Side-chain substitutions in a nanobody directed at a YopX domain protein

The target was a YopX protein domain-containing protein from Bacteroidales, possibly represented here by a single domain: MKIESIKFKAKRLDGKGWAIGDLLHSYENGAIIVPIEGGGAFSVDPSTVCQFTGLKDCKGNELYEHDVIKNYPFIPSEIVWSEELSGYYLTYANGKIYEKPLGHYLSLGKFIAVGNKFDKEK

The starting binder was a nanobody (VHH) of 116 residues: QVQLQESGGGLVQAGGSLRLSCVASGRLSSAAAMVWFRQAPGKERKFVAAIRLSRIYYAESVKGRFTISRDNAKNTVHLQMNSLKPEDTAVYYCHSHDYITKEYYWGKGTQVTVSS

Co-folded model of the target and the binder:
């Protein structure tokens, strides 16, 4: 992934949803996201920080770590980072990761983003 | 592996100027964000300014008065502070977050005191 494409999303502490952009602070007591298009600097919940994977679903939606994506008729799957394999992977319902990287499966199916692990937090 | 060192702090009268520098020892990724924070006594550490790639960000309280810049050849980030106010009195910290290595670094800070 090109360095220009590196960006993050996280849940805003003011409860107004997600902020997307550059992550300026990840010190244990706080994180700030500044949107590339402007509009302010937002305090965010650091436990909800999700990196852009560099990939899009079949509708062109940008996919982030912990996004939940669905390919009919299969159940939704969460995107996770594997430290051991140094990449983004889909998960089974039991939490095991798929054999091949996220991009492999995106090339084979019509996945659509349906949510994120942290959508219901706070 | 990377160490950040701030310099350029000091005592200045209101309306004056100071130029802070932050020198990084070691290699920072070209994708790293370089950030200035400040912390007044008894207050939380607050965002001041940041630079990443060609993008520059300022806190509203310093827009028009402070200018962040980077000299990649010297591995240095500067904060030009003009029209200083007593409210700008704080310890100023240099911070770097390397998005590729996922590591972050803090300098030890430099004191800025603005007298009226």
């Amino acid at each position: 992934m090109k360095i220009e494409s590196i960006k993050f999303k996280a849940k805003r502490l003011d409860g107004k949803g997600w902020a997307i952009g550059d992550l300026l602070h990840s010190y244990e007591n706080g994180a700030i996201i500044v949107p590339i298009e402007g509009g302010g600097a937002f305090s965010v919940d650091p436990s909800t920080v999700c990196q852009f994977t560099g990939l899009k679903d079949c509708k062109g939606n940008e996919l982030y770590e912990h996004d939940v994506i669905k390919n009919y008729p299969f159940i939704p799957s969460e995107i996770v980072w594997s430290e051991e394999l140094s990449g983004y992977y889909l998960t089974y319902a039991n939490g095991k990761i798929y054999e091949k990287p996220l991009g492999h499966y995106l090339s084979l199916g019509k996945f659509i983003a349906v949510g994120n692990k942290f959508d219901k937090e706070k | 592996q990377v160490q950040l060192q701030e310099s350029g702090g000091g005592l200045v009268q209101a309306g004056g100027s100071l130029r802070l520098s932050c020198v990084a020892s070691g290699r920072l990724s070209s994708a790293a964000a370089m950030v200035w924070f400040r912390q007044a006594p008894g207050k939380e550490r607050k965002f001041v300014a940041a630079i990443r790639l060609s993008r520059i960000y300022y806190a509203e309280s310093v827009k028009g008065r402070f200018t962040i810049s980077r000299d990649n050849a010297k591995n240095t980030v500067h904060l030009q502070m003009n029209s200083l106010k007593p409210e700008d009195t704080a310890v100023y910290y240099c911070h770097s977050h390397d998005y590729i290595t996922k590591e972050y670094y803090w300098g030890k800070g430099t004191q800025v005191t603005v007298s009226s």

Residues are numbered sequentially along each chain, without an antibody numbering scheme. All structures and outcomes were computed, and none was measured experimentally.

The site on the target comprised helical residues Ile3 and Glu4; strand residues Phe8, Asp22, Leu23, Leu24, His25, Ile32, Val34 and Pro35; and loop residues Ile6, Ser26, Ile36, Gly38, Gly40 and Ala41. In the starting model, the binder's CDR2 placed Arg52, Arg55 and Tyr57 around target Asp22, while its Tyr99, in CDR3, lay against target Ile6, Phe8 and Leu23. The binder's framework contributed through Phe37, Phe47 and Trp106. Each step made one substitution in the best design so far and was judged against that design.

Step 1. Introduced into the starting design, Y57I produced a large loss in predicted binding. The binder's Tyr57, in CDR2, had formed a hydrogen bond with target Asp22 and rested against both Asp22 and Val34. Isoleucine is shorter and has no polar group to offer a carboxylate, which may explain why the variant could not be placed reliably on the target. Tyr57 was retained.

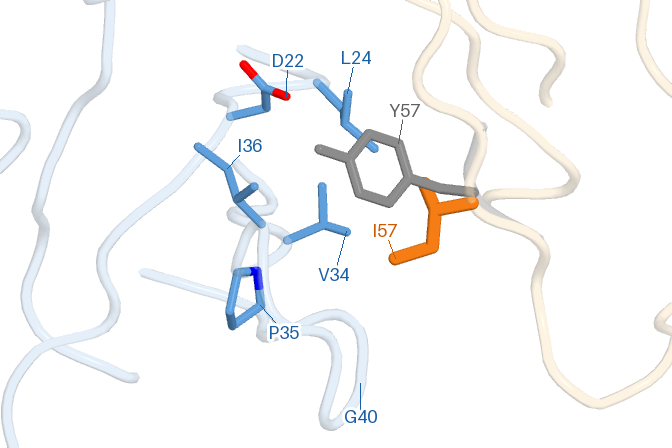
Y57I laid onto the earlier design's pose near Asp22, Val34 and Ile36, with the old side chain in gray, the new one in orange and target residues in blue. In every panel, a dashed line is a polar contact in that particular model; the description keeps to bonds found in a majority of the models.

Step 2. Our calculations indicated that Y57F strongly disfavored complex formation, and again no dependable binding arrangement emerged. Phenylalanine preserves the ring of tyrosine and lacks only the hydroxyl. The result therefore suggested that nonpolar contact with target Val34 was insufficient, and that this position also needed to donate a hydrogen bond to target Asp22. The substitution was discarded.

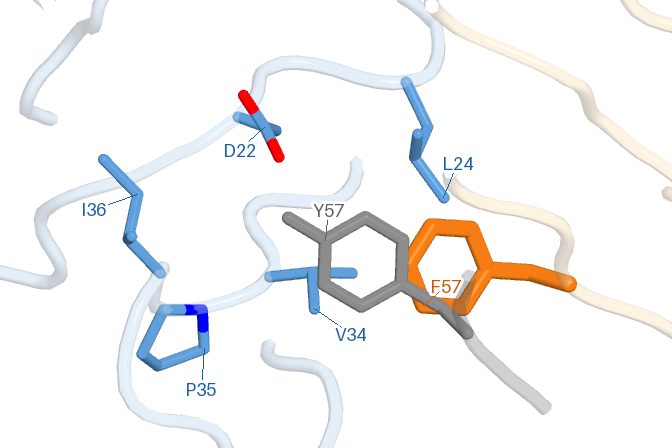
Position 57 in the Y57F variant, with target Asp22, Leu24 and Val34.

Step 3. Where A33K was made, the binder's predicted affinity fell sharply. Its Ala33, in CDR1, had only grazed target Leu24, and the lysine variant yielded no trustworthy model of the complex. Although the acidic target Asp22 was nearby, a long, charged side chain may have been hard to accommodate beside the nonpolar Leu24. Ala33 stayed.

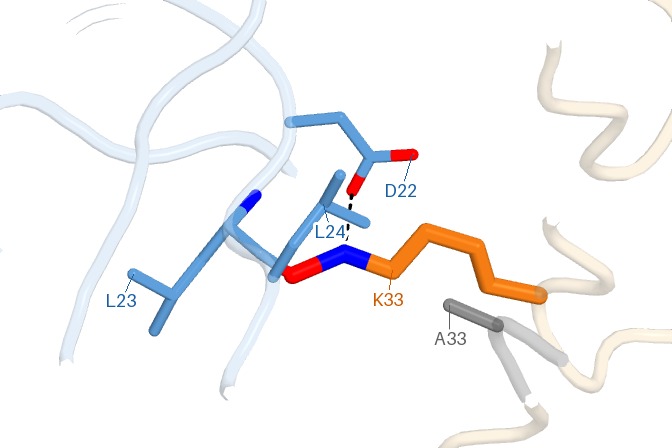
The A33K substitution beside target Asp22, Leu23 and Leu24.

Step 4. R52Y produced a large loss in modelled binding. The binder's Arg52, in CDR2, had linked two parts of the target through a hydrogen bond to the Ile3 backbone and a salt bridge with Asp22. With tyrosine, the binder's position became uncertain. A rigid, neutral ring presumably could not substitute for the flexible reach and multiple hydrogen-bond donors of arginine, and the starting design remained the best so far.

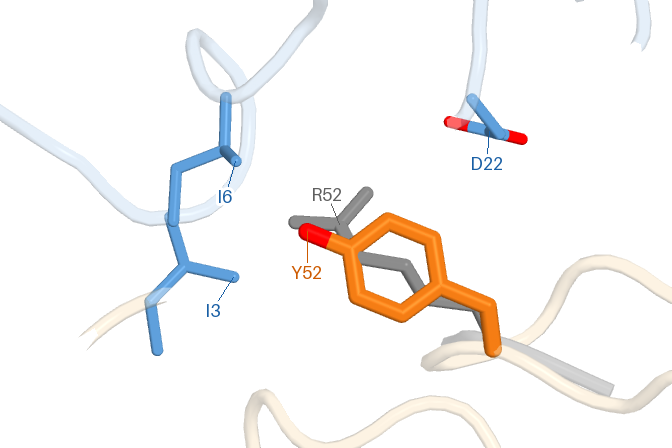
R52Y shown with target Ile3, Ile6 and Asp22.

Step 5. The calculations indicated that Y57R favored complex formation. Arginine kept the contact with target Val34, replaced the tyrosine's hydrogen bond to Asp22 with a salt bridge, and added a hydrogen bond to the backbone of target Pro35. Elsewhere, binder Phe37 met target Ile32, binder Phe47 met target Val34, and binder His97 formed a hydrogen bond to the target's Leu23 backbone, while binder Ala50 lost contact with target Leu24. The series suggested that position 57 required a donor for Asp22 and benefited from a charged one that could also reach the backbone. Y57R was carried forward.

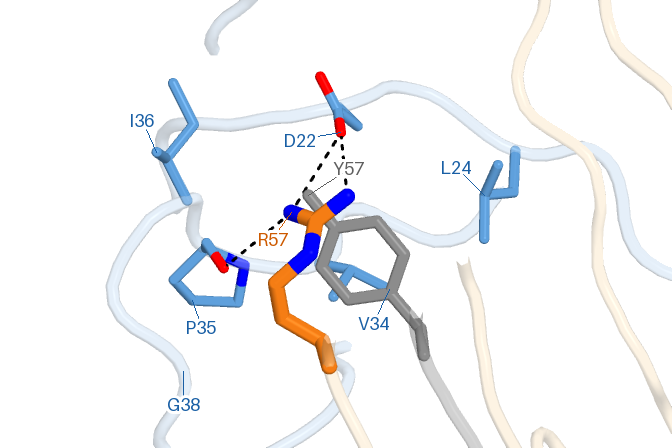
Y57R among target Asp22, Val34, Pro35 and Ile36.

Step 6. When R52Y was made again, now alongside Arg57, predicted affinity dropped steeply. In this background the binder's Arg52 had formed hydrogen bonds to the backbones of both Ile3 and Ile6 of the target, in addition to its salt bridge with Asp22. The tyrosine variant once more had no credible placement. The added arginine at position 57 apparently could not take over these duties, so Arg52 was kept.

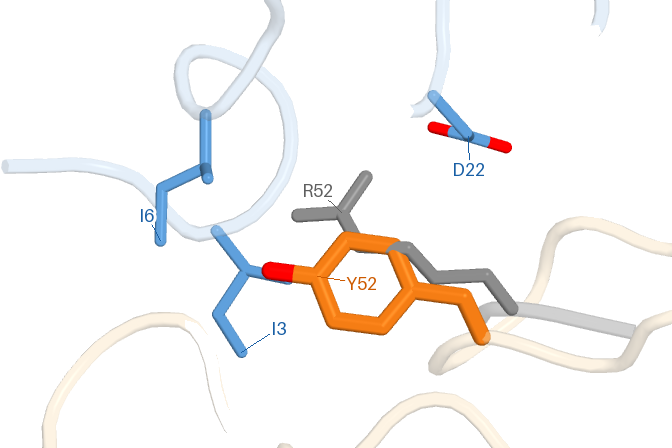
The R52Y substitution near target Ile3, Ile6 and Asp22.

Step 7. Introduced into the best design so far, R55E produced a large loss in computed binding. The binder's Arg55, in CDR2, had donated a hydrogen bond to the backbone of target Glu4 and lain against target Ile36. Glutamate cannot donate that bond, and it brings a negative charge close to the target's Glu4 and Asp22. Either effect could explain why no convincing complex was obtained, and the substitution was rejected.

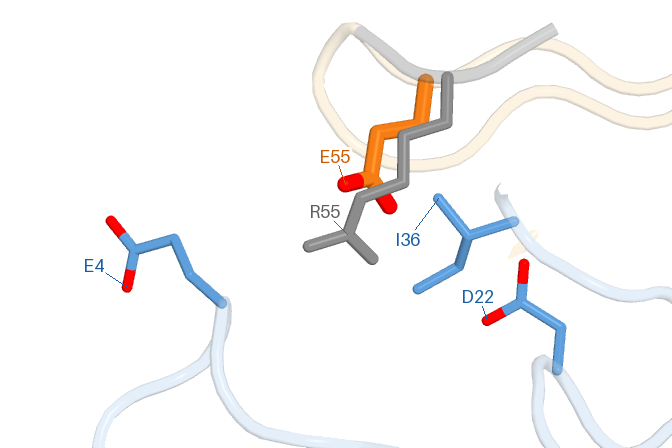
R55E with target Glu4, Asp22 and Ile36.

Step 8. According to the calculations, H97T favored formation of the complex. The binder's His97, in CDR3, had made a hydrogen bond to the backbone of target Leu23 and contacted Leu23 and His25. Threonine only brushed target Leu23, Leu24 and His25, although binder Trp106 gained a contact with target Tyr27. The contacts did not readily explain the improvement; possibly the smaller residue let its neighbors settle more comfortably. H97T joined Y57R in the best design so far.

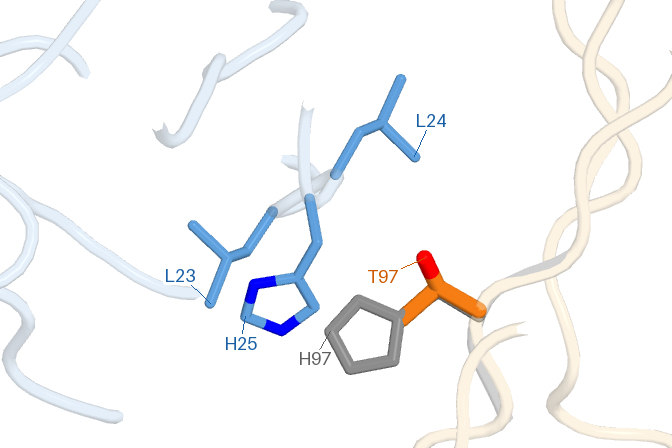
H97T opposite target Leu23, Leu24 and His25.

Step 9. Where the reversion R57Y was made, predicted affinity declined markedly. Tyrosine recovered its hydrogen bond to target Asp22 and still touched Val34, but the salt bridge and the bond to the target's Pro35 backbone disappeared. Binder Arg52 also lost its bond to the backbone of target Ile6, while binder Phe37 gained contact with target His25. The advantage of arginine thus held with Thr97 present, and Arg57 was retained.

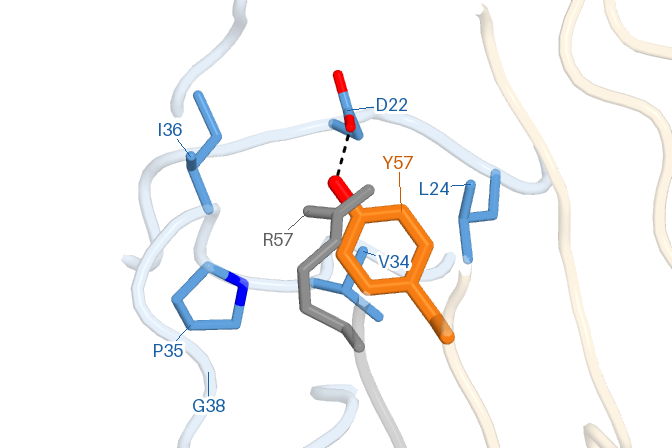
The R57Y substitution near target Asp22, Val34 and Pro35.

Step 10. A33L produced a gain in predicted binding. Whereas alanine had scarcely reached target Leu24, leucine sat against both Leu24 and Asp22. Binder Phe47 also gained a contact with target Gly40, although binder Arg52 gave up its hydrogen bond to the target's Ile6 backbone. Comparison with A33K suggested that there was space to fill here, and that a branched, uncharged side chain suited it. A33L was carried forward with Y57R and H97T.

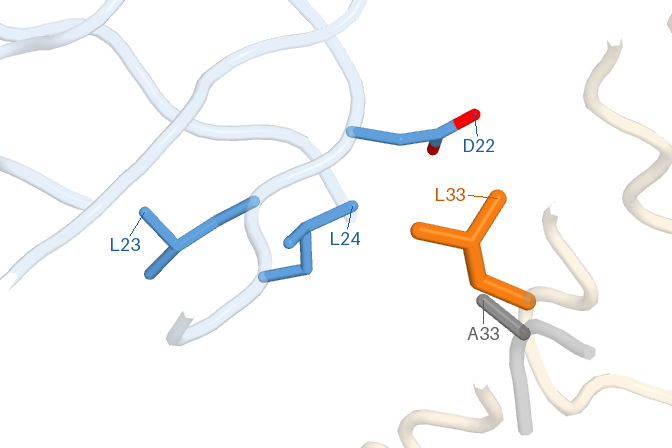
A33L next to target Asp22, Leu23 and Leu24.

Step 11. The calculations indicated that T97S disfavored complex formation. Serine made a steady contact with target Leu24, where threonine had touched Leu23, Leu24 and His25 only lightly, so the contacts again failed to account for the outcome. Threonine had now outperformed both a larger and a smaller residue. Its branched shape may have fitted the space best or steadied the binder's own strand, and it was kept.

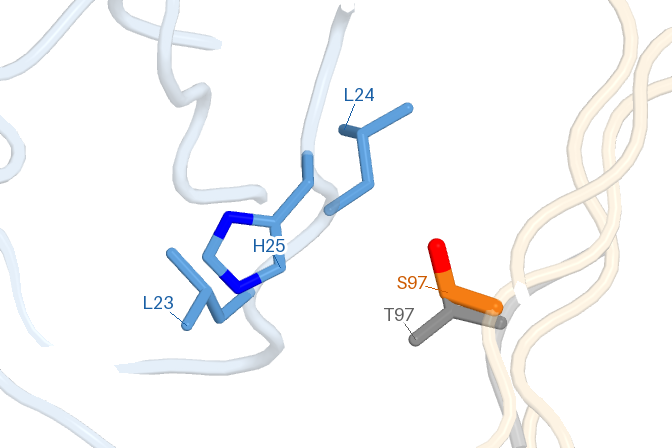
Position 97 in the T97S variant, with target Leu23, Leu24 and His25.

Step 12. With R52H, the binder's modelled affinity slipped. In the best design so far, Arg52 lay against target Asp22 and formed a hydrogen bond to the target's Ile3 backbone. Histidine stayed against Asp22 and formed a hydrogen bond with it, but lost the link to Ile3. Together with the tyrosine results, this suggested that a compact polar ring was partly tolerated but that arginine best spanned the two parts of the site. Arg52 remained.

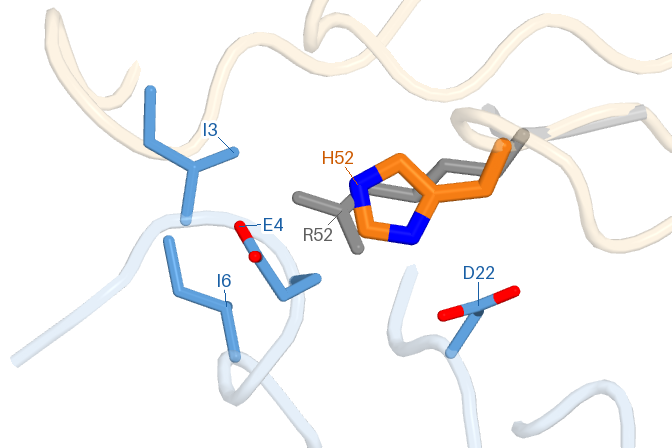
R52H shown with target Ile3, Glu4, Ile6 and Asp22.

Step 13. Introduced into the best design so far, A50K produced a large loss in predicted binding. The binder's Ala50, in CDR2, had made only marginal contact with target Val34. Lysine pressed against target Asp22 and Val34, formed a salt bridge with Asp22, and donated hydrogen bonds to the Val34 and Pro35 backbones. However, binder Arg57 lost its interactions with all three residues and shifted to target Ile36, which it touched and bonded through the backbone. The lysine appeared to compete for partners that Arg57 already served well, and it was discarded.

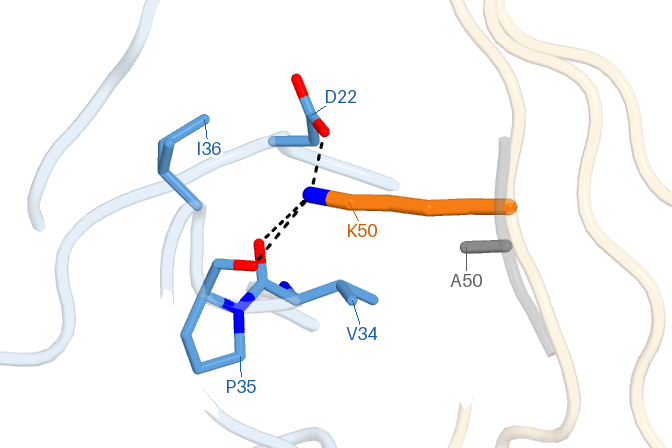
A50K among target Asp22, Val34, Pro35 and Ile36.

Step 14. Our calculations indicated that Y104M was roughly neutral toward complex formation. The binder's Tyr104, in CDR3, had rested against target His25, and methionine did the same. Neither the aromatic ring nor the hydroxyl seemed necessary there. With no clear gain, Tyr104 was left in place.

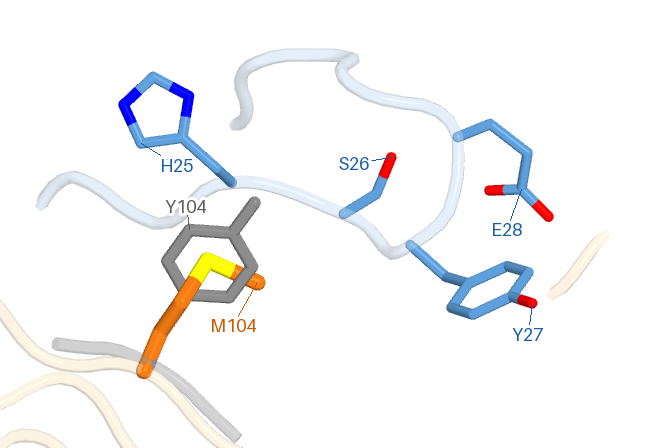
Y104M near target His25, Ser26, Tyr27 and Glu28.

Step 15. Where L33G was made, predicted affinity fell substantially, and the complex could no longer be modelled with confidence. Glycine removed the side chain that had contacted target Asp22 and Leu24. Since alanine had supported a complex with little contact, added flexibility in the binder's backbone may also have contributed. Leu33 was retained.

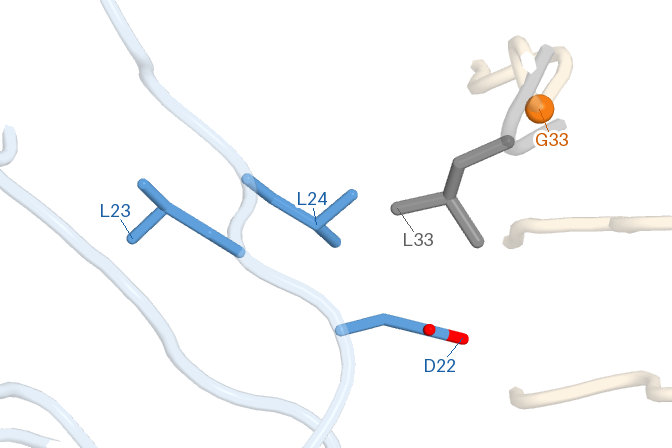
The L33G substitution beside target Asp22, Leu23 and Leu24.

Step 16. Y104S produced essentially no net change in computed binding. Serine gave up the contact with target His25 and made no lasting replacement, while binder Arg52 regained its hydrogen bond to the backbone of target Ile6. Taken with Y104M, this suggested that position 104 contributed little to the interface. The substitution was not adopted.

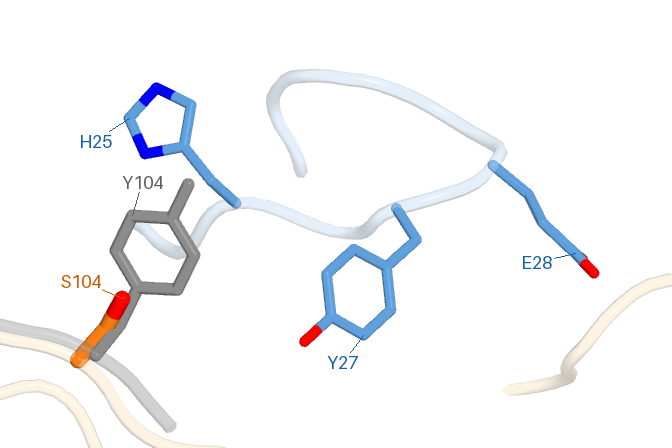
Y104S shown with target His25, Tyr27 and Glu28.

The best design overall came from step 10 and carried A33L + Y57R + H97T. It was predicted to bind far better than the starting nanobody, through a confidently modelled interface. Its sequence was: QVQLQESGGGLVQAGGSLRLSCVASGRLSSAALMVWFRQAPGKERKFVAAIRLSRIRYAESVKGRFTISRDNAKNTVHLQMNSLKPEDTAVYYCHSTDYITKEYYWGKGTQVTVSS

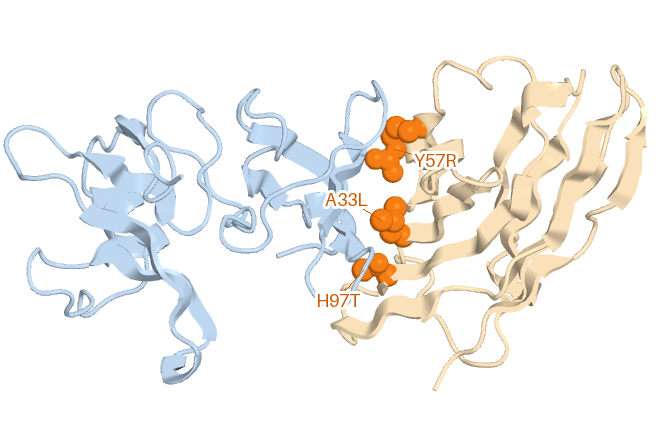
The whole final complex, with the target in pale blue, the binder in pale orange and the side chains that differ from the start as orange spheres.

For this target, the predictions favor a binder that surrounds Asp22 with hydrogen-bond donors and positive charge while also engaging the nearby backbone. Arginine was preferred at binder position 57, where it reached target Asp22, Val34 and Pro35, and at position 52, where it connected target Asp22 with Ile3. Binder Arg55 completed this group in the final model, forming a salt bridge with target Asp22 and lying against Ile36.

Beside this polar center, the predictions favor leucine at binder position 33 to cover target Leu24, threonine at 97, and a small residue at 50 that leaves room for Arg57. Position 104 tolerated quite different side chains. The binder's Phe37 and Phe47 covered target Leu24, Ile32, Val34, Gly40 and Ala41 between them, and its Tyr99 met target Ile6, Phe8 and Leu23, but these positions were never varied.

The predictions argue against purely nonpolar residues at 57, tyrosine or histidine at 52, glutamate at 55, glycine at 33 and serine at 97. They also argue against adding positive charge indiscriminately around target Asp22: lysine was strongly disfavored at both 33 and 50, and at 50 its new salt bridge came at the expense of an existing one.